Designing a minibinder against a CaMKII association-domain protein

An arginine stands in the middle of this site, on a target helix that also carries acidic and small nonpolar side chains, with a stretch of tryptophans and glutamines nearby. The target is a protein from Gammaproteobacteria that contains a calcium/calmodulin-dependent protein kinase II (CaMKII) association domain.

The target sequence is: MKVAKYCLPIALSAVTTLPIQAAAQSCQSVTEEHALALFERWNDSLISGDPEQVALLYQNDALLLPTVSSQPRLTPQERIDYFRHFLADKPSGKLDSHHFQSACNTATLAGLYTFDFAASGKQVAARYSFTYRWDGQQWLISHHHSSLLPSG

The starting minibinder, 92 residues long, is: GIEELSPEQKKEVLAETTRRFFKSESFKQNVKLDVKISKAYMKKYREAKEAGDEEEAEKVKKKIEKNQKEYAIIFGQIFRRIMNKRAAEMLQ

That arginine is the target's R41, and the binder faces it with its second and third helices. Every structure and binding effect described here comes from computation, not from measurement. Each round makes one substitution in the baseline, meaning the best design so far.

Q: What happens when R81G removes a long, charged side chain from the binder's third helix?

A: The modelled interaction gets much stronger, and R81G enters the baseline. The arginine lies against the target's W134 and hydrogen bonds to the backbone of G136, whereas glycine only grazes the target's G136 and Q137. The binder shifts, bringing its I78 against the target's Q137 while its N30 loses some contact with R41. A plausible inference is that the long side chain, despite its contacts, keeps the helix from settling into a better position.

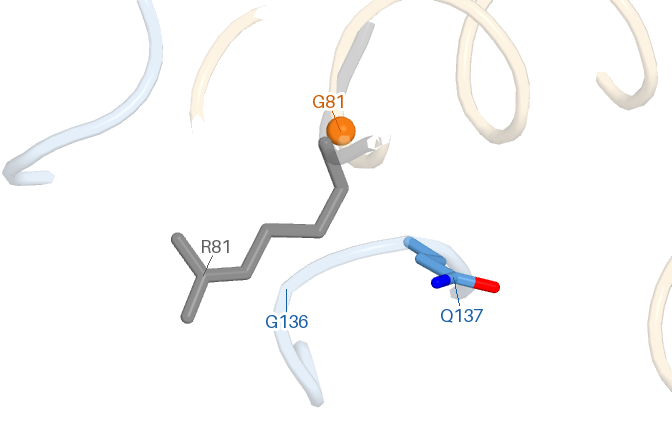
R81G is shown near the target's G136 and Q137, with the old binder laid onto the new pose, the old side chain gray, the new residue orange and target residues blue. Each close-up shows one of several predicted models, with close polar atoms joined by dashes; the discussion ignores those that don't recur across predictions.

Q: How does Y41F, in the binder's second helix, compare?

A: Computed binding stays about level, so tyrosine remains. Phenylalanine gives up the hydrogen bond to the target's D44, but its ring still rests against D44 and I47. The hydroxyl appears to add little.

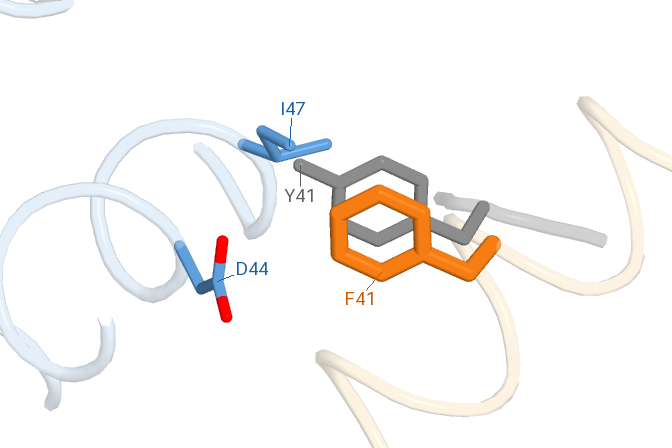
Y41F is shown with the target's D44 and I47.

Q: What does N67D do in the third helix?

A: The design ranks about the same, and the baseline stands. A hydrogen bond to the target's D44 gives way to two negative charges sitting close together. That would normally be unfavorable, and the contacts do not explain why it is tolerated here.

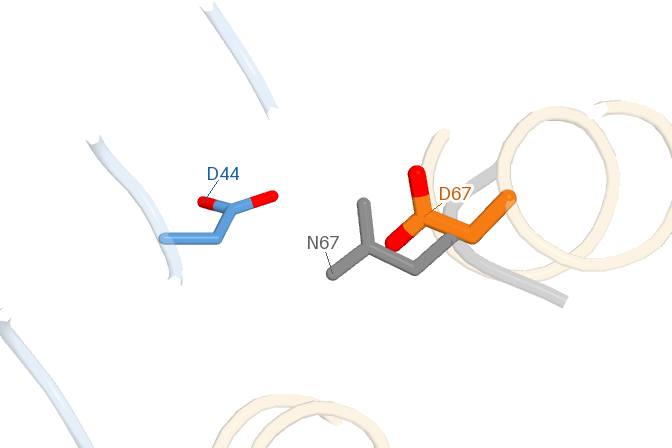
N67D is shown beside the target's D44.

Q: And R80M, farther along that helix?

A: It is expected to make little difference and is left out. The arginine only brushes the target's L18, and methionine finds no lasting partner, so the position seems to lie outside the working interface.

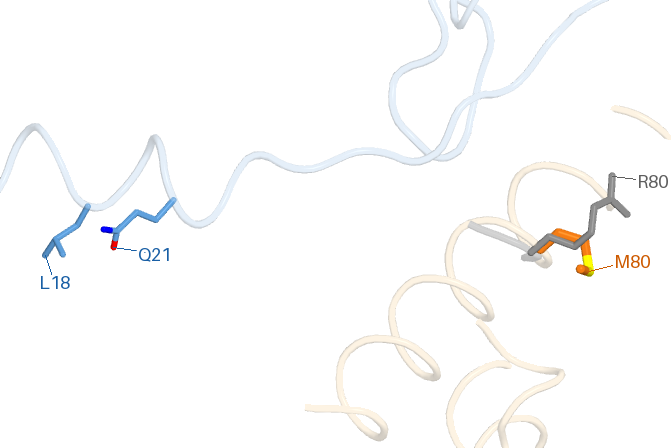
R80M is shown with the target's L18 and Q21.

Q: What about I2A, in the loop at the start of the binder?

A: The ranking hardly moves, and isoleucine stays. Neither side chain has a stable contact with the target. Elsewhere the binder's K10, L14 and M83 come to touch the target's I20, with no evident benefit.

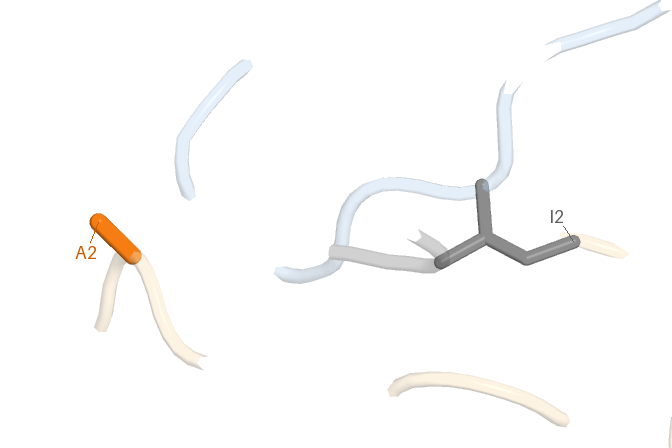
I2A is shown with the old binder laid onto the new pose and no target residue close enough to draw.

Q: How does the third helix take a larger side chain, with I82W?

A: The modelled interaction is about as strong as before, so the baseline is unchanged. Isoleucine touches the target's Q137. Tryptophan keeps that contact, adds a hydrogen bond to the Q137 backbone and reaches the target's W134. However, the pose shifts, and the binder's S26, Q29 and K32 lose contacts while its N30 and K44 gain some. The gains and losses may cancel.

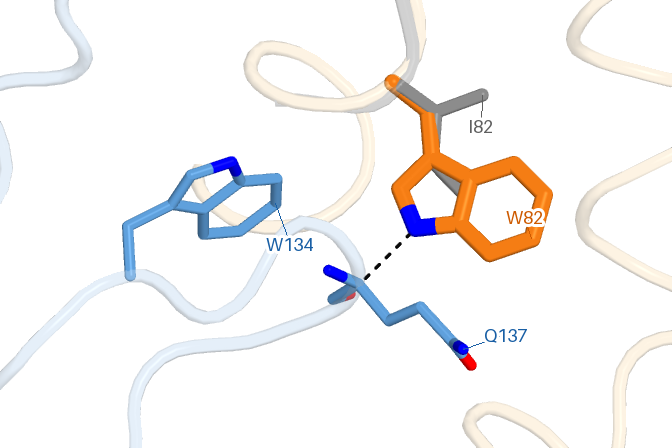
I82W is shown with the target's W134 and Q137, the old binder laid onto the new pose.

Q: Back at binder position 41, what follows from Y41V?

A: Computed binding goes down sharply, and tyrosine is retained. Valine scarcely reaches the target's I47 and loses D44 altogether. The binder moves, and its N67 also loses its hydrogen bond to D44. Since phenylalanine is tolerated here, the likely requirement is a ring large enough to cover this part of the target helix.

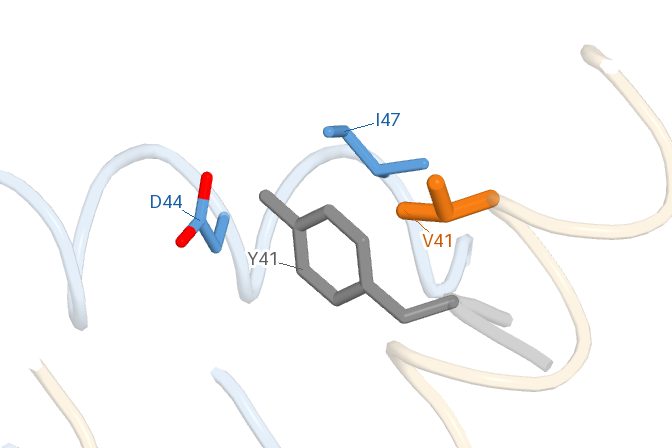
Y41V is shown with the target's D44 and I47.

Q: Where does K32H, in the second helix, leave the design?

A: It ranks lower and is set aside. Lysine lies along the target's Q53, which the shorter histidine only skims. The pose changes, and the binder's neighboring L33 loses a backbone hydrogen bond with Q53. Histidine is also mostly uncharged at neutral pH, so either shape or charge could be responsible.

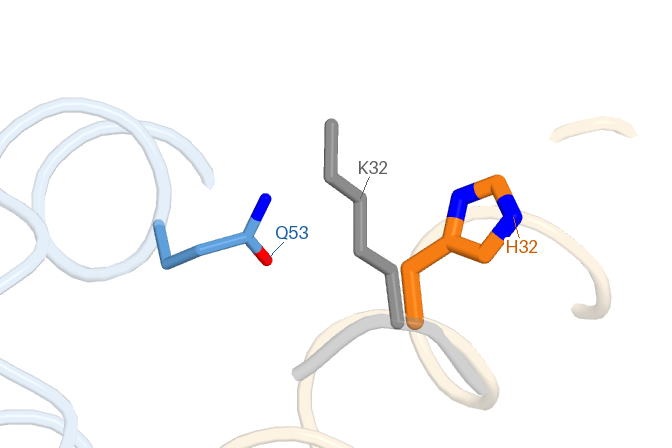
K32H is shown beside the target's Q53.

Q: What if binder position 81 takes a neutral, polar side chain, with G81Q?

A: This variant is expected to be a much weaker binder, so glycine stays. Glutamine presses against the target's Q28 and W134, and the binder shifts, its K32 and L33 losing interactions with the target's Q53. Arginine and glutamine both reach W134, and both fare far worse than glycine, which points to bulk more than charge as the difficulty.

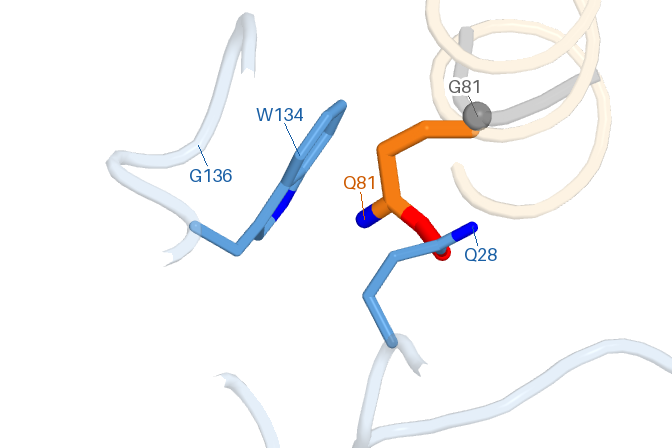
G81Q is shown with the target's Q28, W134 and G136, the old binder laid onto the new pose.

Q: What is the effect of I37Y, in the middle of the second helix?

A: It is expected to hurt badly and is dropped. Isoleucine sits against the target's D44 and S45. With tyrosine, the binder cannot be placed reliably, so no new contacts can be read. The ring may simply be too large for the space.

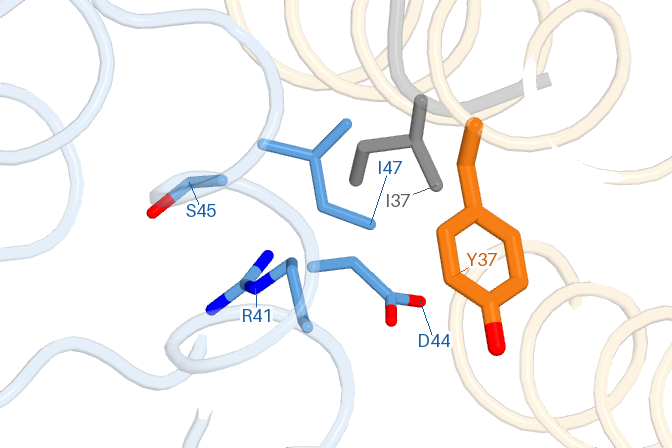
I37Y is shown with the target's R41, D44, S45 and I47.

Q: And I37L, at the same position?

A: The modelled interaction gets far weaker here too, and isoleucine keeps its place. Leucine touches the target's D44 but no longer S45. Among other losses, the salt bridge from the binder's D34 to the target's R41 disappears. Leucine matches isoleucine in size but branches one carbon farther from the backbone, so the position appears to select for shape as well as nonpolar character.

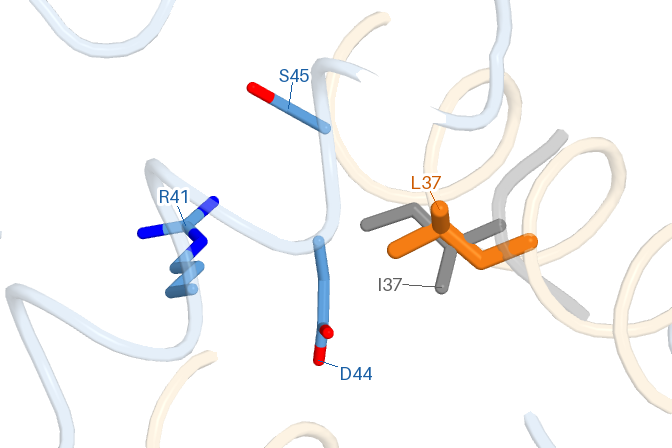
I37L is shown with the target's R41, D44 and S45.

Q: What comes of reversing a charge in the second helix, with D34R?

A: Computed binding goes down, so aspartate remains. The salt bridge to the target's R41 is lost, the new arginine finds no steady partner, and the pose shifts. The probable cause is the exchange of an attracting charge for one that R41 would repel.

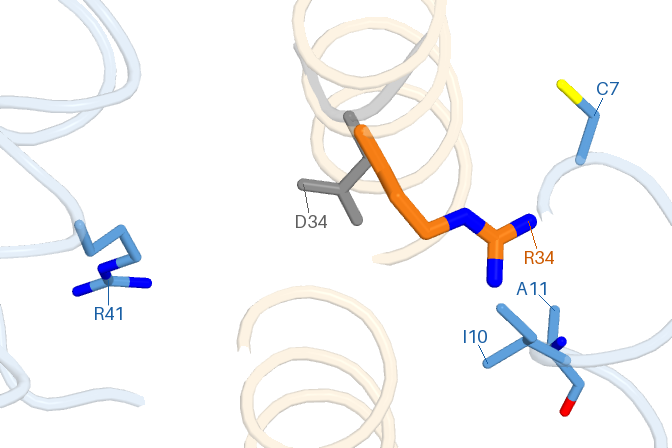
D34R is shown with the target's C7, I10, A11 and R41.

Q: Returning to binder position 32, how does K32R fare?

A: It ranks about level with the baseline, which keeps lysine. Arginine makes only glancing contact with the target's Q53, just as histidine does, so loss of that contact alone cannot explain the histidine result. A flexible, positively charged side chain may be what suits this position.

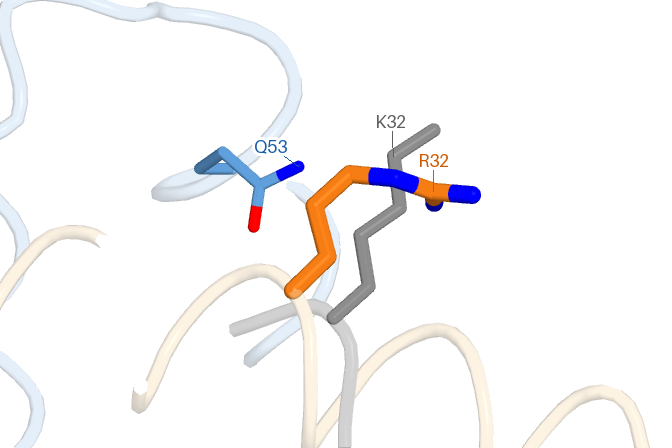
K32R is shown beside the target's Q53.

Q: What does Q77E bring to the third helix?

A: Computed binding is essentially unchanged, and the substitution is not carried forward. Glutamate keeps the glutamine's contact with the target's W134 and adds a hydrogen bond to its H34. A polar group must give up water to form such a bond, which may leave little net gain.

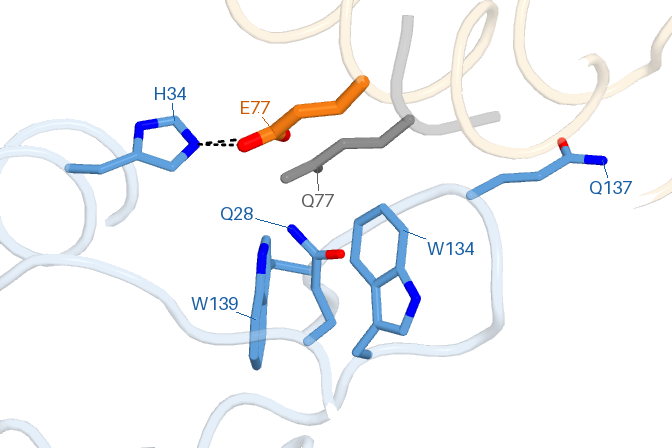
Q77E is shown with the target's Q28, H34, W134, Q137 and W139.

Q: What happens when E70V replaces an acid in the third helix with a small nonpolar residue?

A: The design is expected to be a stronger binder, and E70V joins R81G in the baseline. Glutamate makes only faint contact with the target's H34 and A37, whereas valine nestles against its A37, E40 and R41. The pose adjusts, with the binder's Q29 taking over from its S26 in hydrogen bonding to the target's Q138. Valine probably suits the surface formed by alanine and the carbon stems of the charged side chains, and removing a negative charge near the target's E40 may also help.

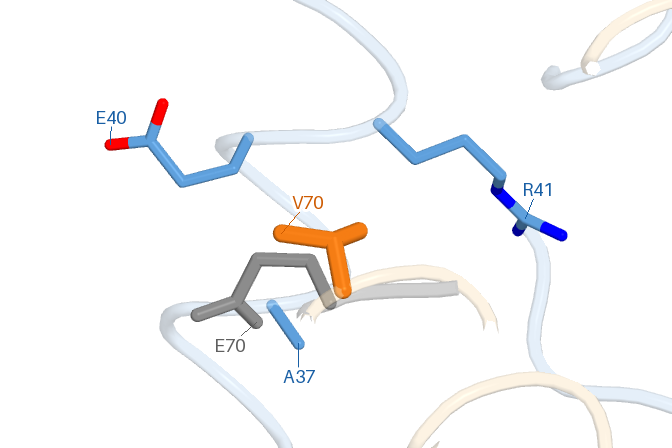
E70V is shown with the target's A37, E40 and R41, the old binder laid onto the new pose.

Q: One helical turn away, what does N67F do?

A: The modelled interaction holds roughly steady, and asparagine stays. In this baseline the asparagine hardly meets the target's D44. Phenylalanine leans on D44, but the binder's Y41 loses its own packing there, so one contact may merely replace another.

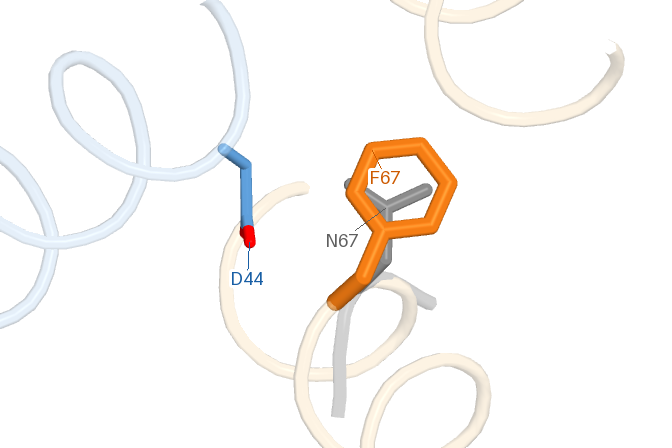
N67F is shown beside the target's D44, the old binder laid onto the new pose.

Q: How does the design respond to I78S, also in the third helix?

A: It ranks about the same, leaving the baseline as it is. Isoleucine rests on the target's Q138, while serine instead hydrogen bonds to the backbone of Q137. Nearby hydrogen bonds rearrange, which suggests that this target loop accepts more than one set of partners.

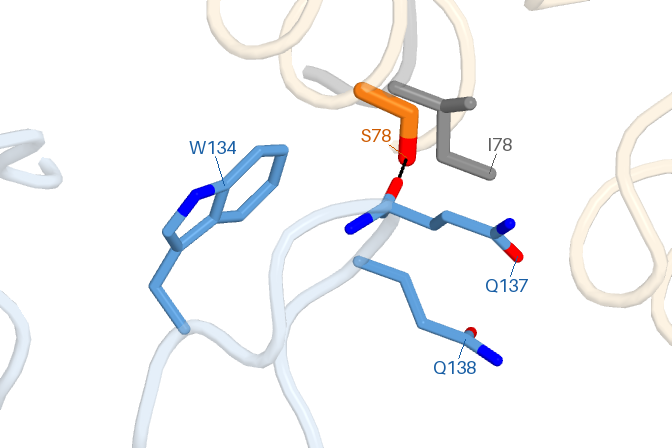
I78S is shown with the target's W134, Q137 and Q138.

The best design overall is R81G/E70V, which ranks far higher than the start and has a confidently predicted interface.

Its sequence is: GIEELSPEQKKEVLAETTRRFFKSESFKQNVKLDVKISKAYMKKYREAKEAGDEEEAEKVKKKIEKNQKVYAIIFGQIFRGIMNKRAAEMLQ

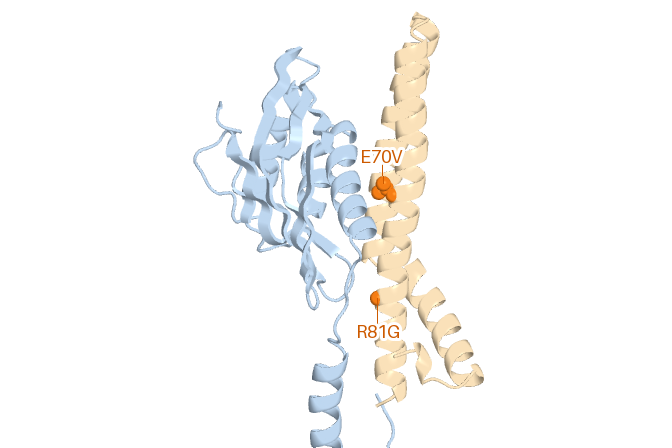
The whole final complex is shown with the target pale blue, the binder pale orange and the side chains that differ from the start as orange spheres.

What, then, does this target want from a binder? On the binder's second helix, the predictions favor a close fit against the target's D44, S45 and I47. That means isoleucine at position 37, where leucine and tyrosine both cost a great deal, and an aromatic ring at 41, with or without a hydroxyl. They favor lysine or arginine over histidine at binder position 32. They also favor aspartate over arginine at 34, although its salt bridge to the target's R41 is not among the final design's contacts. The binder's N30, L33, K36, I73 and I74 carry much of the remaining modelled interface, but no round varies them.

On the third helix, the predictions favor valine over glutamate at position 70, facing the target's A37, E40 and R41, and glycine at 81, near the target's G136 and Q137. Binder positions 67, 77, 78, 80 and 82 accept the substitutions tried without any clear gain. The things to avoid are a long side chain at 81, a small one at 41, a changed shape at 37 and a positive charge at 34. Against this site, the predictions appear to reward side chains that let both helices sit well more than those that simply add a hydrogen bond.